# Side-chain changes in a minibinder for a Shigella leucine-rich repeat protein

The target is a leucine-rich repeat domain-containing protein from Shigella, possibly a single domain of it.

Target sequence: MLPINNNFSLSQNSFYNTISGTYADYFSAWDKWEKQALPGEERDEAVSRLKECLINNSDELRLDRLNLSSLPDNLPAQITLLNVSYNQLTNLP

Starting minibinder: QKGKYAFYNINLNKGGPGIIPFGIDKEKVEKVKTKEDAKKLAKETVEEVKEKYPELFSEEKEENRKALERQLEEIFKSLGKVKN

Modelled complex:
Amino acid sequence: MLPINNNFSLSQNSFYNTISGTYADYFSAWDKWEKQALPGEERDEAVSRLKECLINNSDELRLDRLNLSSLPDNLPAQITLLNVSYNQLTNLP
Amino acid sequence: QKGKYAFYNINLNKGGPGIIPFGIDKEKVEKVKTKEDAKKLAKETVEEVKEKYPELFSEEKEENRKALERQLEEIFKSLGKVKN
């Protein structure tokens, strides 16, 4: 059994507590950006994916088909694949 | 993939292209500190994309080029931590 499995429950509790204190600026900025959503934008789903990406330290971030008109100021730094297809990012402000 | 980021297509026009995957080194994006940096990198990246997909960016489709450039500028500002 891997140490990860034995510490899975404890690690997740400690990880979530650490995430709240360590990533609070990311989550606060993303929640603010979400509140600025225009009609039809799925920024709530985008923020959910942003938070999951950061928490899981994912390499991939998919924000496609969410009708987004902009992106937030910060994206998770560890990603290597970003999909923002089928949004409205080409519109002038 | 050898690039650090893969981007997918923007709806450029009626019958616009599907997905346009391409990669860009994280080091180039990490050097983006200002809006002018993001605009410059977007222009350079557009030329790379045009080289790979010339049929999408004919001379008569300048709107496609401008739309891609705008989208890339927004992406690079976001990845480069540039404040609006």

All structures and effects on binding described here are computed, not measured, and may be mistaken.

## Y to L at position 8, K to V at position 26, E to W at position 74

This variant is predicted to be harmful, so the starting sequence remains the working design. The changes shrink an aromatic side chain in the binder's first strand and replace charged residues in its first and third helices with hydrophobic ones. Neither version has a reliable placement on the target, so contacts cannot explain the loss.

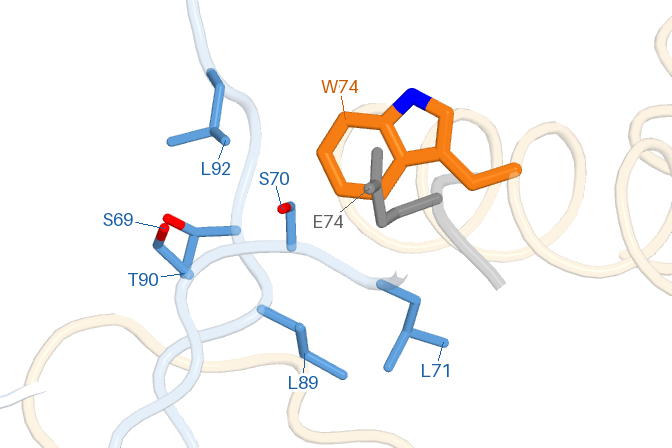
E to W at binder position 74 near target L71, L89 and T90, with the old side chain gray, the new one orange and target residues blue. Dashes in these pictures mark polar contacts in a single prediction; some don't hold up in repeat predictions, and the text doesn't count them.

## G to D at position 18, A to I at position 67, K to S at position 83

These changes are predicted to be harmless but bring no gain, and they are not kept. They add a charge to the binder's second strand, enlarge a side chain in its third helix and remove a charge from a loop. How the binder sits on the target remains uncertain.

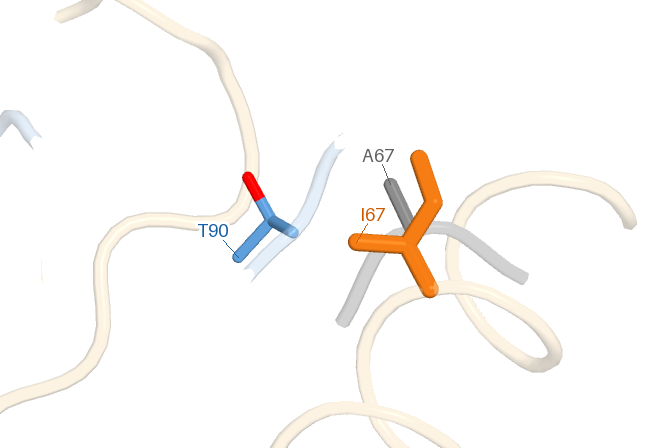
A to I at binder position 67, with target T90.

## Y to H at position 8, K to H at position 26

Histidine at both positions is predicted to be harmful, and the variant is dropped. The binder again gives up Y8 in its first strand and K26 in its first helix. One of these may be worth retaining, but they change together, and there is no dependable model of the interface to tell them apart.

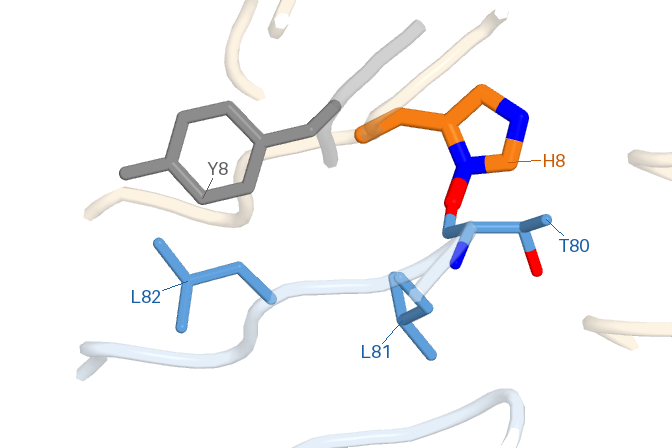
Y to H at binder position 8, with target T80, L81 and L82 and the old binder laid onto the new pose.

## K to P at position 81

The proline is predicted to be neutral and is not adopted. It restricts the backbone of a binder loop but makes no lasting contact with the target, which may be why it matters so little.

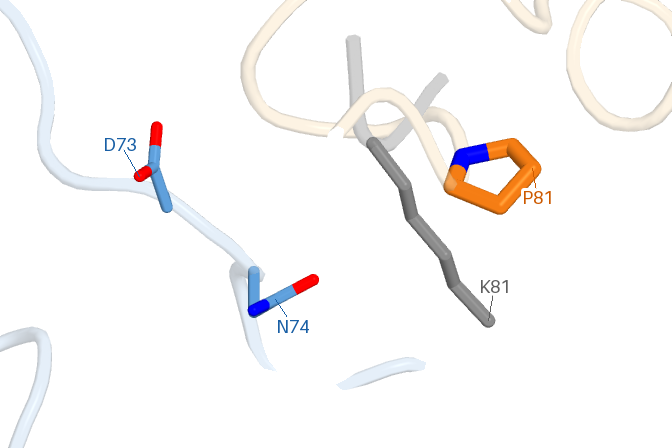
K to P at binder position 81, with target D73 and N74.

## A to K at position 6, Y to F at position 8, S to E at position 78

Together these changes are predicted to be harmful, and the working design stands. The binder's first strand gains a positive charge and loses the tyrosine hydroxyl, while its third helix gains a negative charge. With the complex still poorly defined, the cause is unclear.

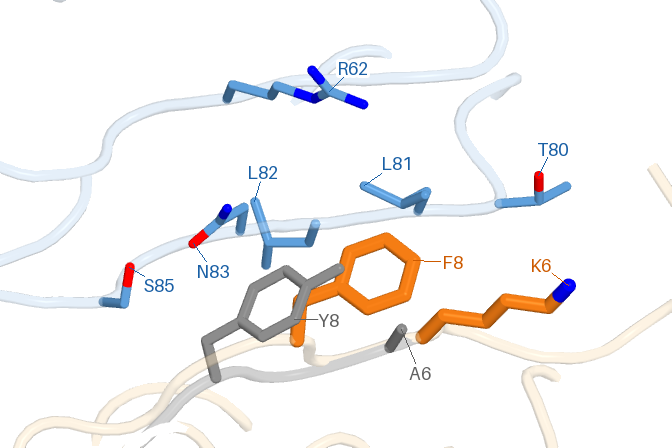
Y to F at binder position 8 and A to K at position 6, with target residues including T80, L81, L82 and N83.

## E to I at position 74

This single change is predicted to be helpful, and the variant becomes the working design. The binder now has a credible placement, with I74 in its third helix resting against target L71 and L89. A branched hydrocarbon plausibly suits these leucines better than glutamate, whose charge is costly to bury. Tryptophan here was part of an unfavorable variant, so its bulk or the accompanying changes may have outweighed any hydrophobic benefit.

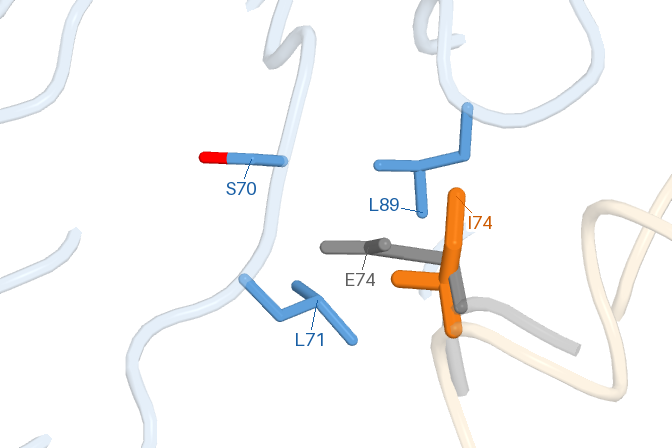
E to I at binder position 74, with target S70, L71 and L89.

## A to E at position 6, P to Q at position 21, A to E at position 67

The combination is predicted to be very harmful and is discarded. In the working design, binder A6 grazes target T80, binder A67 lies against target T90, and binder P21, in the second strand, has no regular partner on the target. After the changes, the binder's placement becomes unreliable again. Glutamate may fit poorly where an alanine lay near the target, though losing the proline could also disturb the fold.

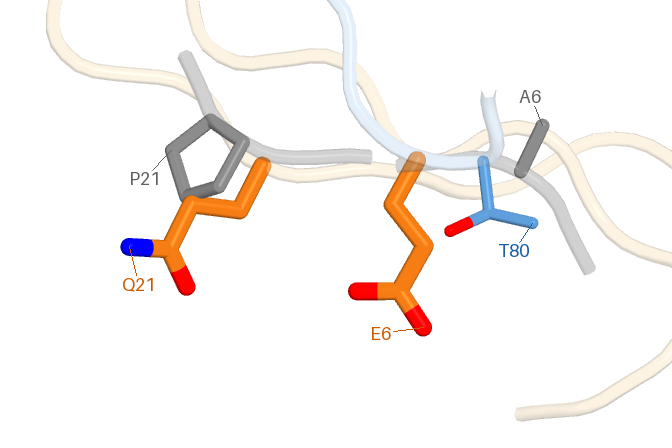
A to E at binder position 6 and P to Q at position 21, with target T80 and the variant laid onto the earlier design's pose.

## N to D at position 13, A to K at position 67

This pair is predicted to be harmless, with no advantage, and is left behind. Binder loop residue 13 loses its faint contact with target T90, while K67 leans on that threonine as the alanine did. Position 67 thus appears to have room for a long side chain, perhaps because lysine can lay its hydrocarbon stem against the target and leave its charge in water.

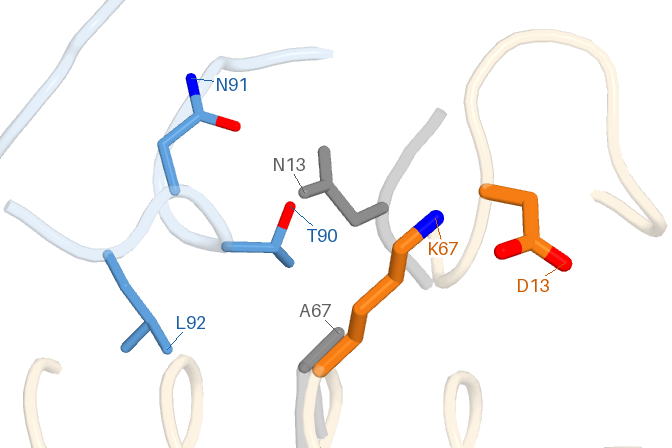
N to D at binder position 13 and A to K at position 67, with target T90, N91 and L92.

## A to L at position 6

Leucine here is predicted to make no real difference, so the working design keeps alanine. The longer side chain brushes target L82 as well as T80, but binder I19 loses contact with target Y86, and binder Q71 with target T90. The small gain and the losses may cancel.

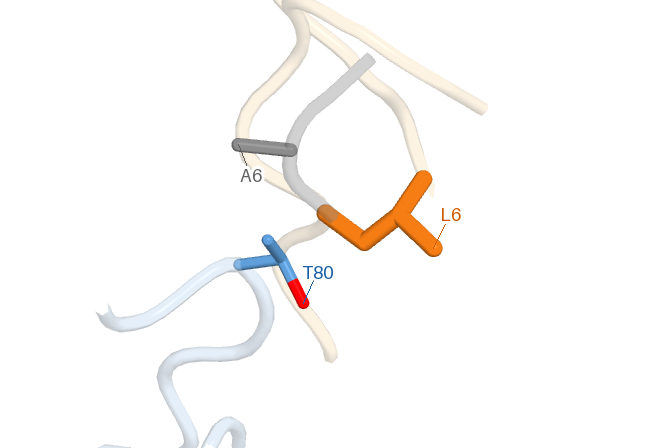
A to L at binder position 6, with target T80.

## Q to H at position 1, K to L at position 4

These changes are predicted to be very helpful, and both enter the working design. Binder residue 1 has no persistent target contact in either form. In the first strand, binder K4 only skimmed target T80, whereas L4 nestles against I79, T80 and L81. Binder Y5 gains backbone-to-backbone hydrogen bonds with target T80 and L82, and binder F7 meets target L81.

Such bonds are how neighboring strands join into a sheet. The contacts suggest that leucine, better matched than lysine to this largely nonpolar patch, helps seat the strand, although its effect is not separated from the histidine's.

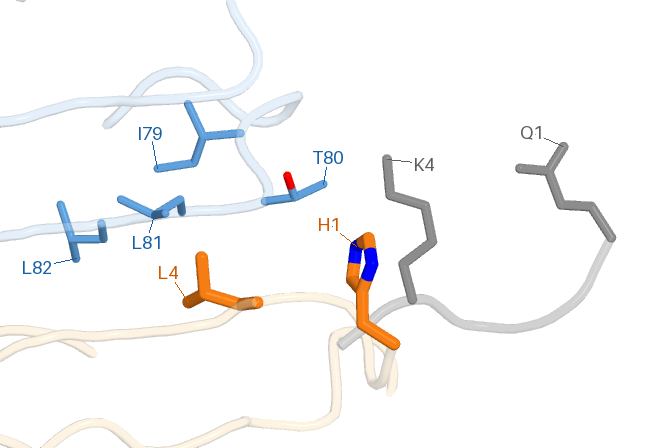
K to L at binder position 4 and Q to H at position 1, with target I79, T80, L81 and L82 and the old binder laid onto the new pose.

## A to I at position 6, I to V at position 10, I to L at position 19

This set is predicted to be helpful and is carried forward. The changed binder residues touch the target only lightly: I6 grazes L82 as alanine did, V10 newly skims T90, and L19 in the second strand brushes S85 and Y86, where isoleucine pressed more firmly on Y86.

More happens along the binder's third helix. Its I75 settles against target L71, L75 and L82, while its I74 leaves target L71 and L89 and its Q71 leaves target T90. The benefit may come from this repacking, or from isoleucine's preference for strands at position 6, but no single change can be credited.

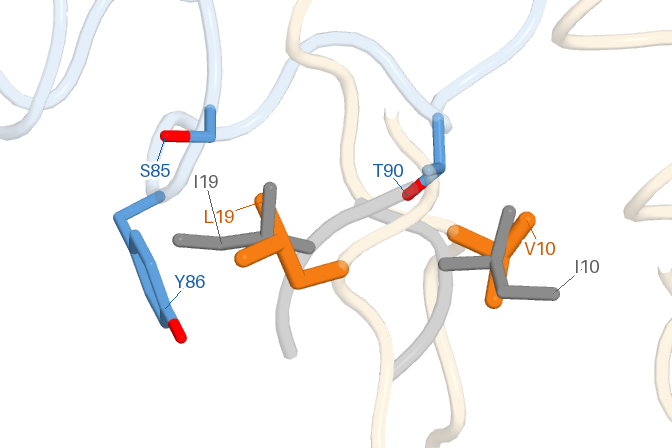
I to L at binder position 19 and I to V at position 10, with target S85, Y86 and T90.

## F to K at position 7, N to D at position 11, P to S at position 21

The variant is predicted to be helpful and replaces the working design. Binder K7 loses the phenylalanine's contact with target L81, yet still lies against N83 and keeps the backbone hydrogen bonds to L82, V84 and S85. Because those bonds use main-chain atoms, they can survive a very different side chain.

Binder loop residue D11 sits more snugly on target T90 than asparagine did, and residue 21 still has no stable target contact. Elsewhere, binder Y8 meets target V84, binder N9 hydrogen-bonds to the backbone of target N87, and binder L19 closes on target Y86. A better fit along the strand is a plausible shared effect of the changes.

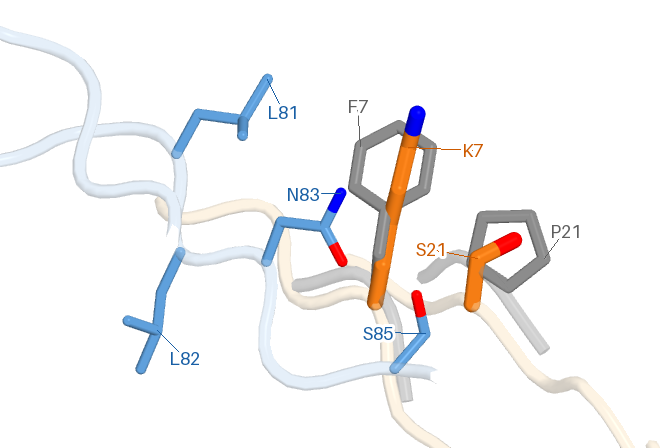
F to K at binder position 7 and P to S at position 21, with target L81, L82, N83 and S85.

## I to L at position 20

This subtle swap is predicted to be helpful, and the working design takes it on. Neither side chain, in the binder's second strand, holds a contact with the target. However, binder L12 now rests against target Y86, N87 and Q88, while binder D11 leaves target T90 and binder K26 loses a hydrogen bond to the backbone of target I79. The effect seems indirect: moving the side chain's branch point may adjust the binder's own packing and reposition the loop bearing L12.

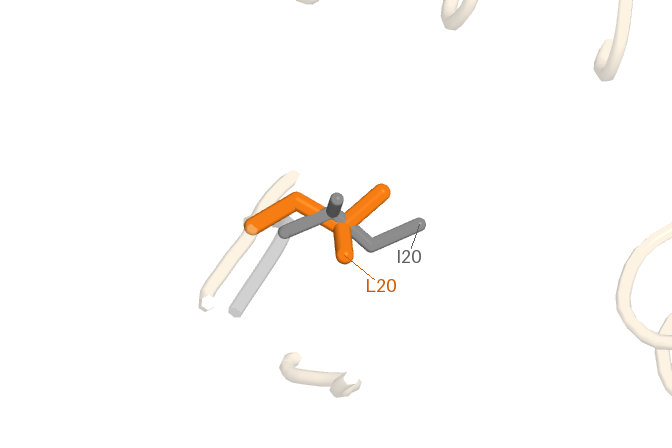
I to L at binder position 20, with no target residue near enough to be drawn.

## N to E at position 9

Glutamate here is predicted to be very harmful and is rejected. In the first strand, binder N9 fits against target S85 and Y86 and hydrogen-bonds to the backbone of Y86 and N87. E9 retains only the contact with Y86, and the binder moves on the target. Its Y5, Y8 and L12 lose target L81, L89 and Y86, respectively, despite new contacts from its L4, Y8 and K26.

Asparagine's short amide both donates and accepts hydrogen bonds. Glutamate is longer, charged and normally only an acceptor, so it probably cannot satisfy the same stretch of backbone.

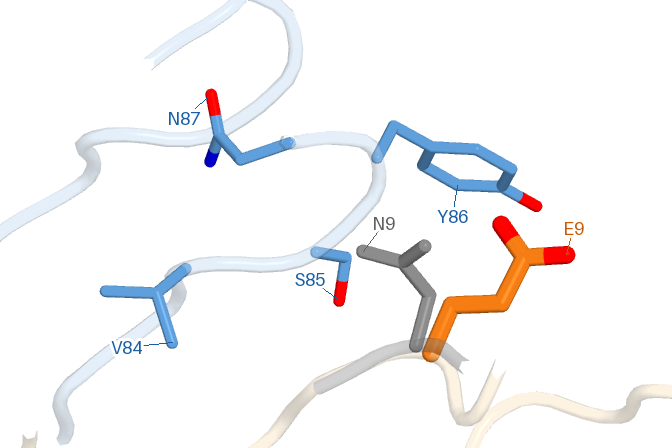
N to E at binder position 9, with target V84, S85, Y86 and N87.

## N to E at position 9, T to S at position 34, K to P at position 83

This variant is also predicted to be very harmful and is not kept. Binder loop positions 34 and 83 have no consistent target contact before or after. Binder E9 touches target Y86 and bonds to its backbone, but loses S85 and the bond to N87.

The binder again slips. Its K7 loses the backbone bond to target S85, and its Y8 and L12 lose target L89 and Y86. New contacts, including a salt bridge from binder K77 to target D73, do not compensate. Since E9 alone is enough for a large predicted loss, it is the likely cause here.

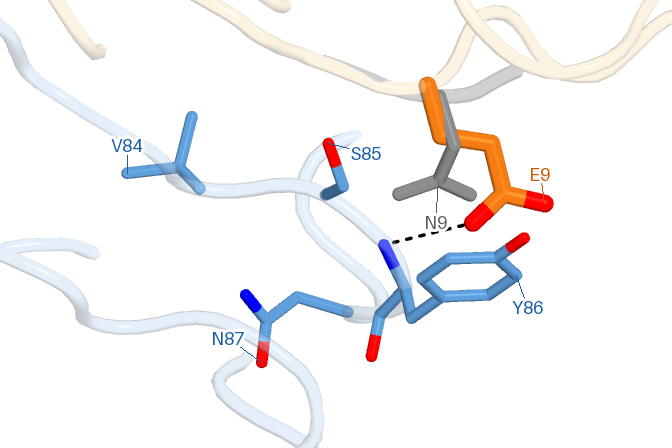
N to E at binder position 9, shown with target V84, S85, Y86 and N87.

## N to Q at position 84

Lengthening the binder's terminal residue is predicted to be harmless but no improvement, and the working design is unchanged. Q84 just reaches target D73, where asparagine had no regular contact, while binder L12 loses target N87. A glancing contact from a chain end probably contributes little.

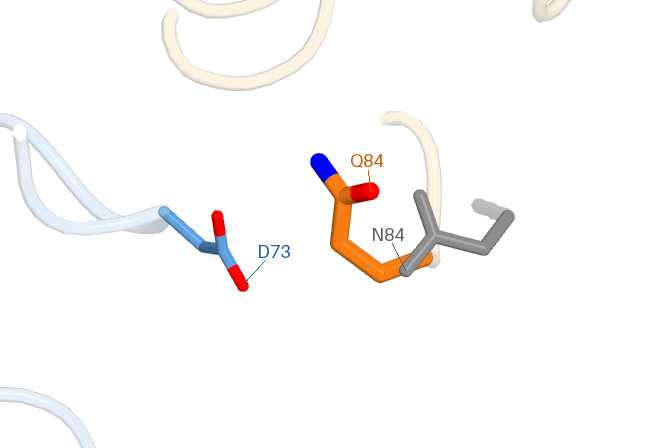
N to Q at binder position 84, with target D73.

## The final design

The best design is the variant that introduced I to L at position 20. It is predicted to bind far better than the starting sequence, with a confidently modelled interface. It carries H1, L4, I6, K7, V10, D11, L19, L20, S21 and I74.

Final sequence: HKGLYIKYNVDLNKGGPGLLSFGIDKEKVEKVKTKEDAKKLAKETVEEVKEKYPELFSEEKEENRKALERQLEIIFKSLGKVKN

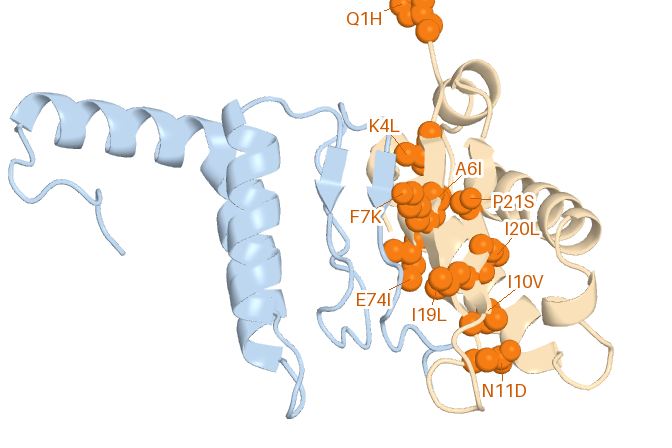
The whole final complex, with the target pale blue, the binder pale orange and side chains that differ from the start as orange spheres.

## What this target wants from a binder

The predictions favor a binder strand paired with the target from T80 to S85, held by the backbone of binder positions 5 and 7. Position 7 accepts phenylalanine or lysine. Leucine is favored at position 4, beside target T80, while binder Y5 and Y8 cover target L81 and L89. Position 9 is best served by asparagine, whose short, neutral amide bonds to the backbone of target Y86 and N87. Nonpolar binder residues L12, P17 and L19 gather around target Y86, with leucine at position 20 apparently helping indirectly, and binder N13 hydrogen-bonds to target Q88.

The binder's third helix supplies the rest of the modelled interface. Its hydrophobic I75 meets target L71, L75 and L82, and its L79 meets target A77. Isoleucine is favored over glutamate at position 74, though its direct contacts do not persist. Binder A67 lies against target T90, and the polar R70, Q71 and S78 hydrogen-bond to target N91, the backbone of T90, and the backbone of D73 and L75, respectively.

The clearest thing to avoid is glutamate at position 9. The predictions also caution against replacing binder Y8 or placing glutamate at positions 6 and 67, although those changes appear only in combinations. Changes near the binder's C-terminus show no predicted benefit.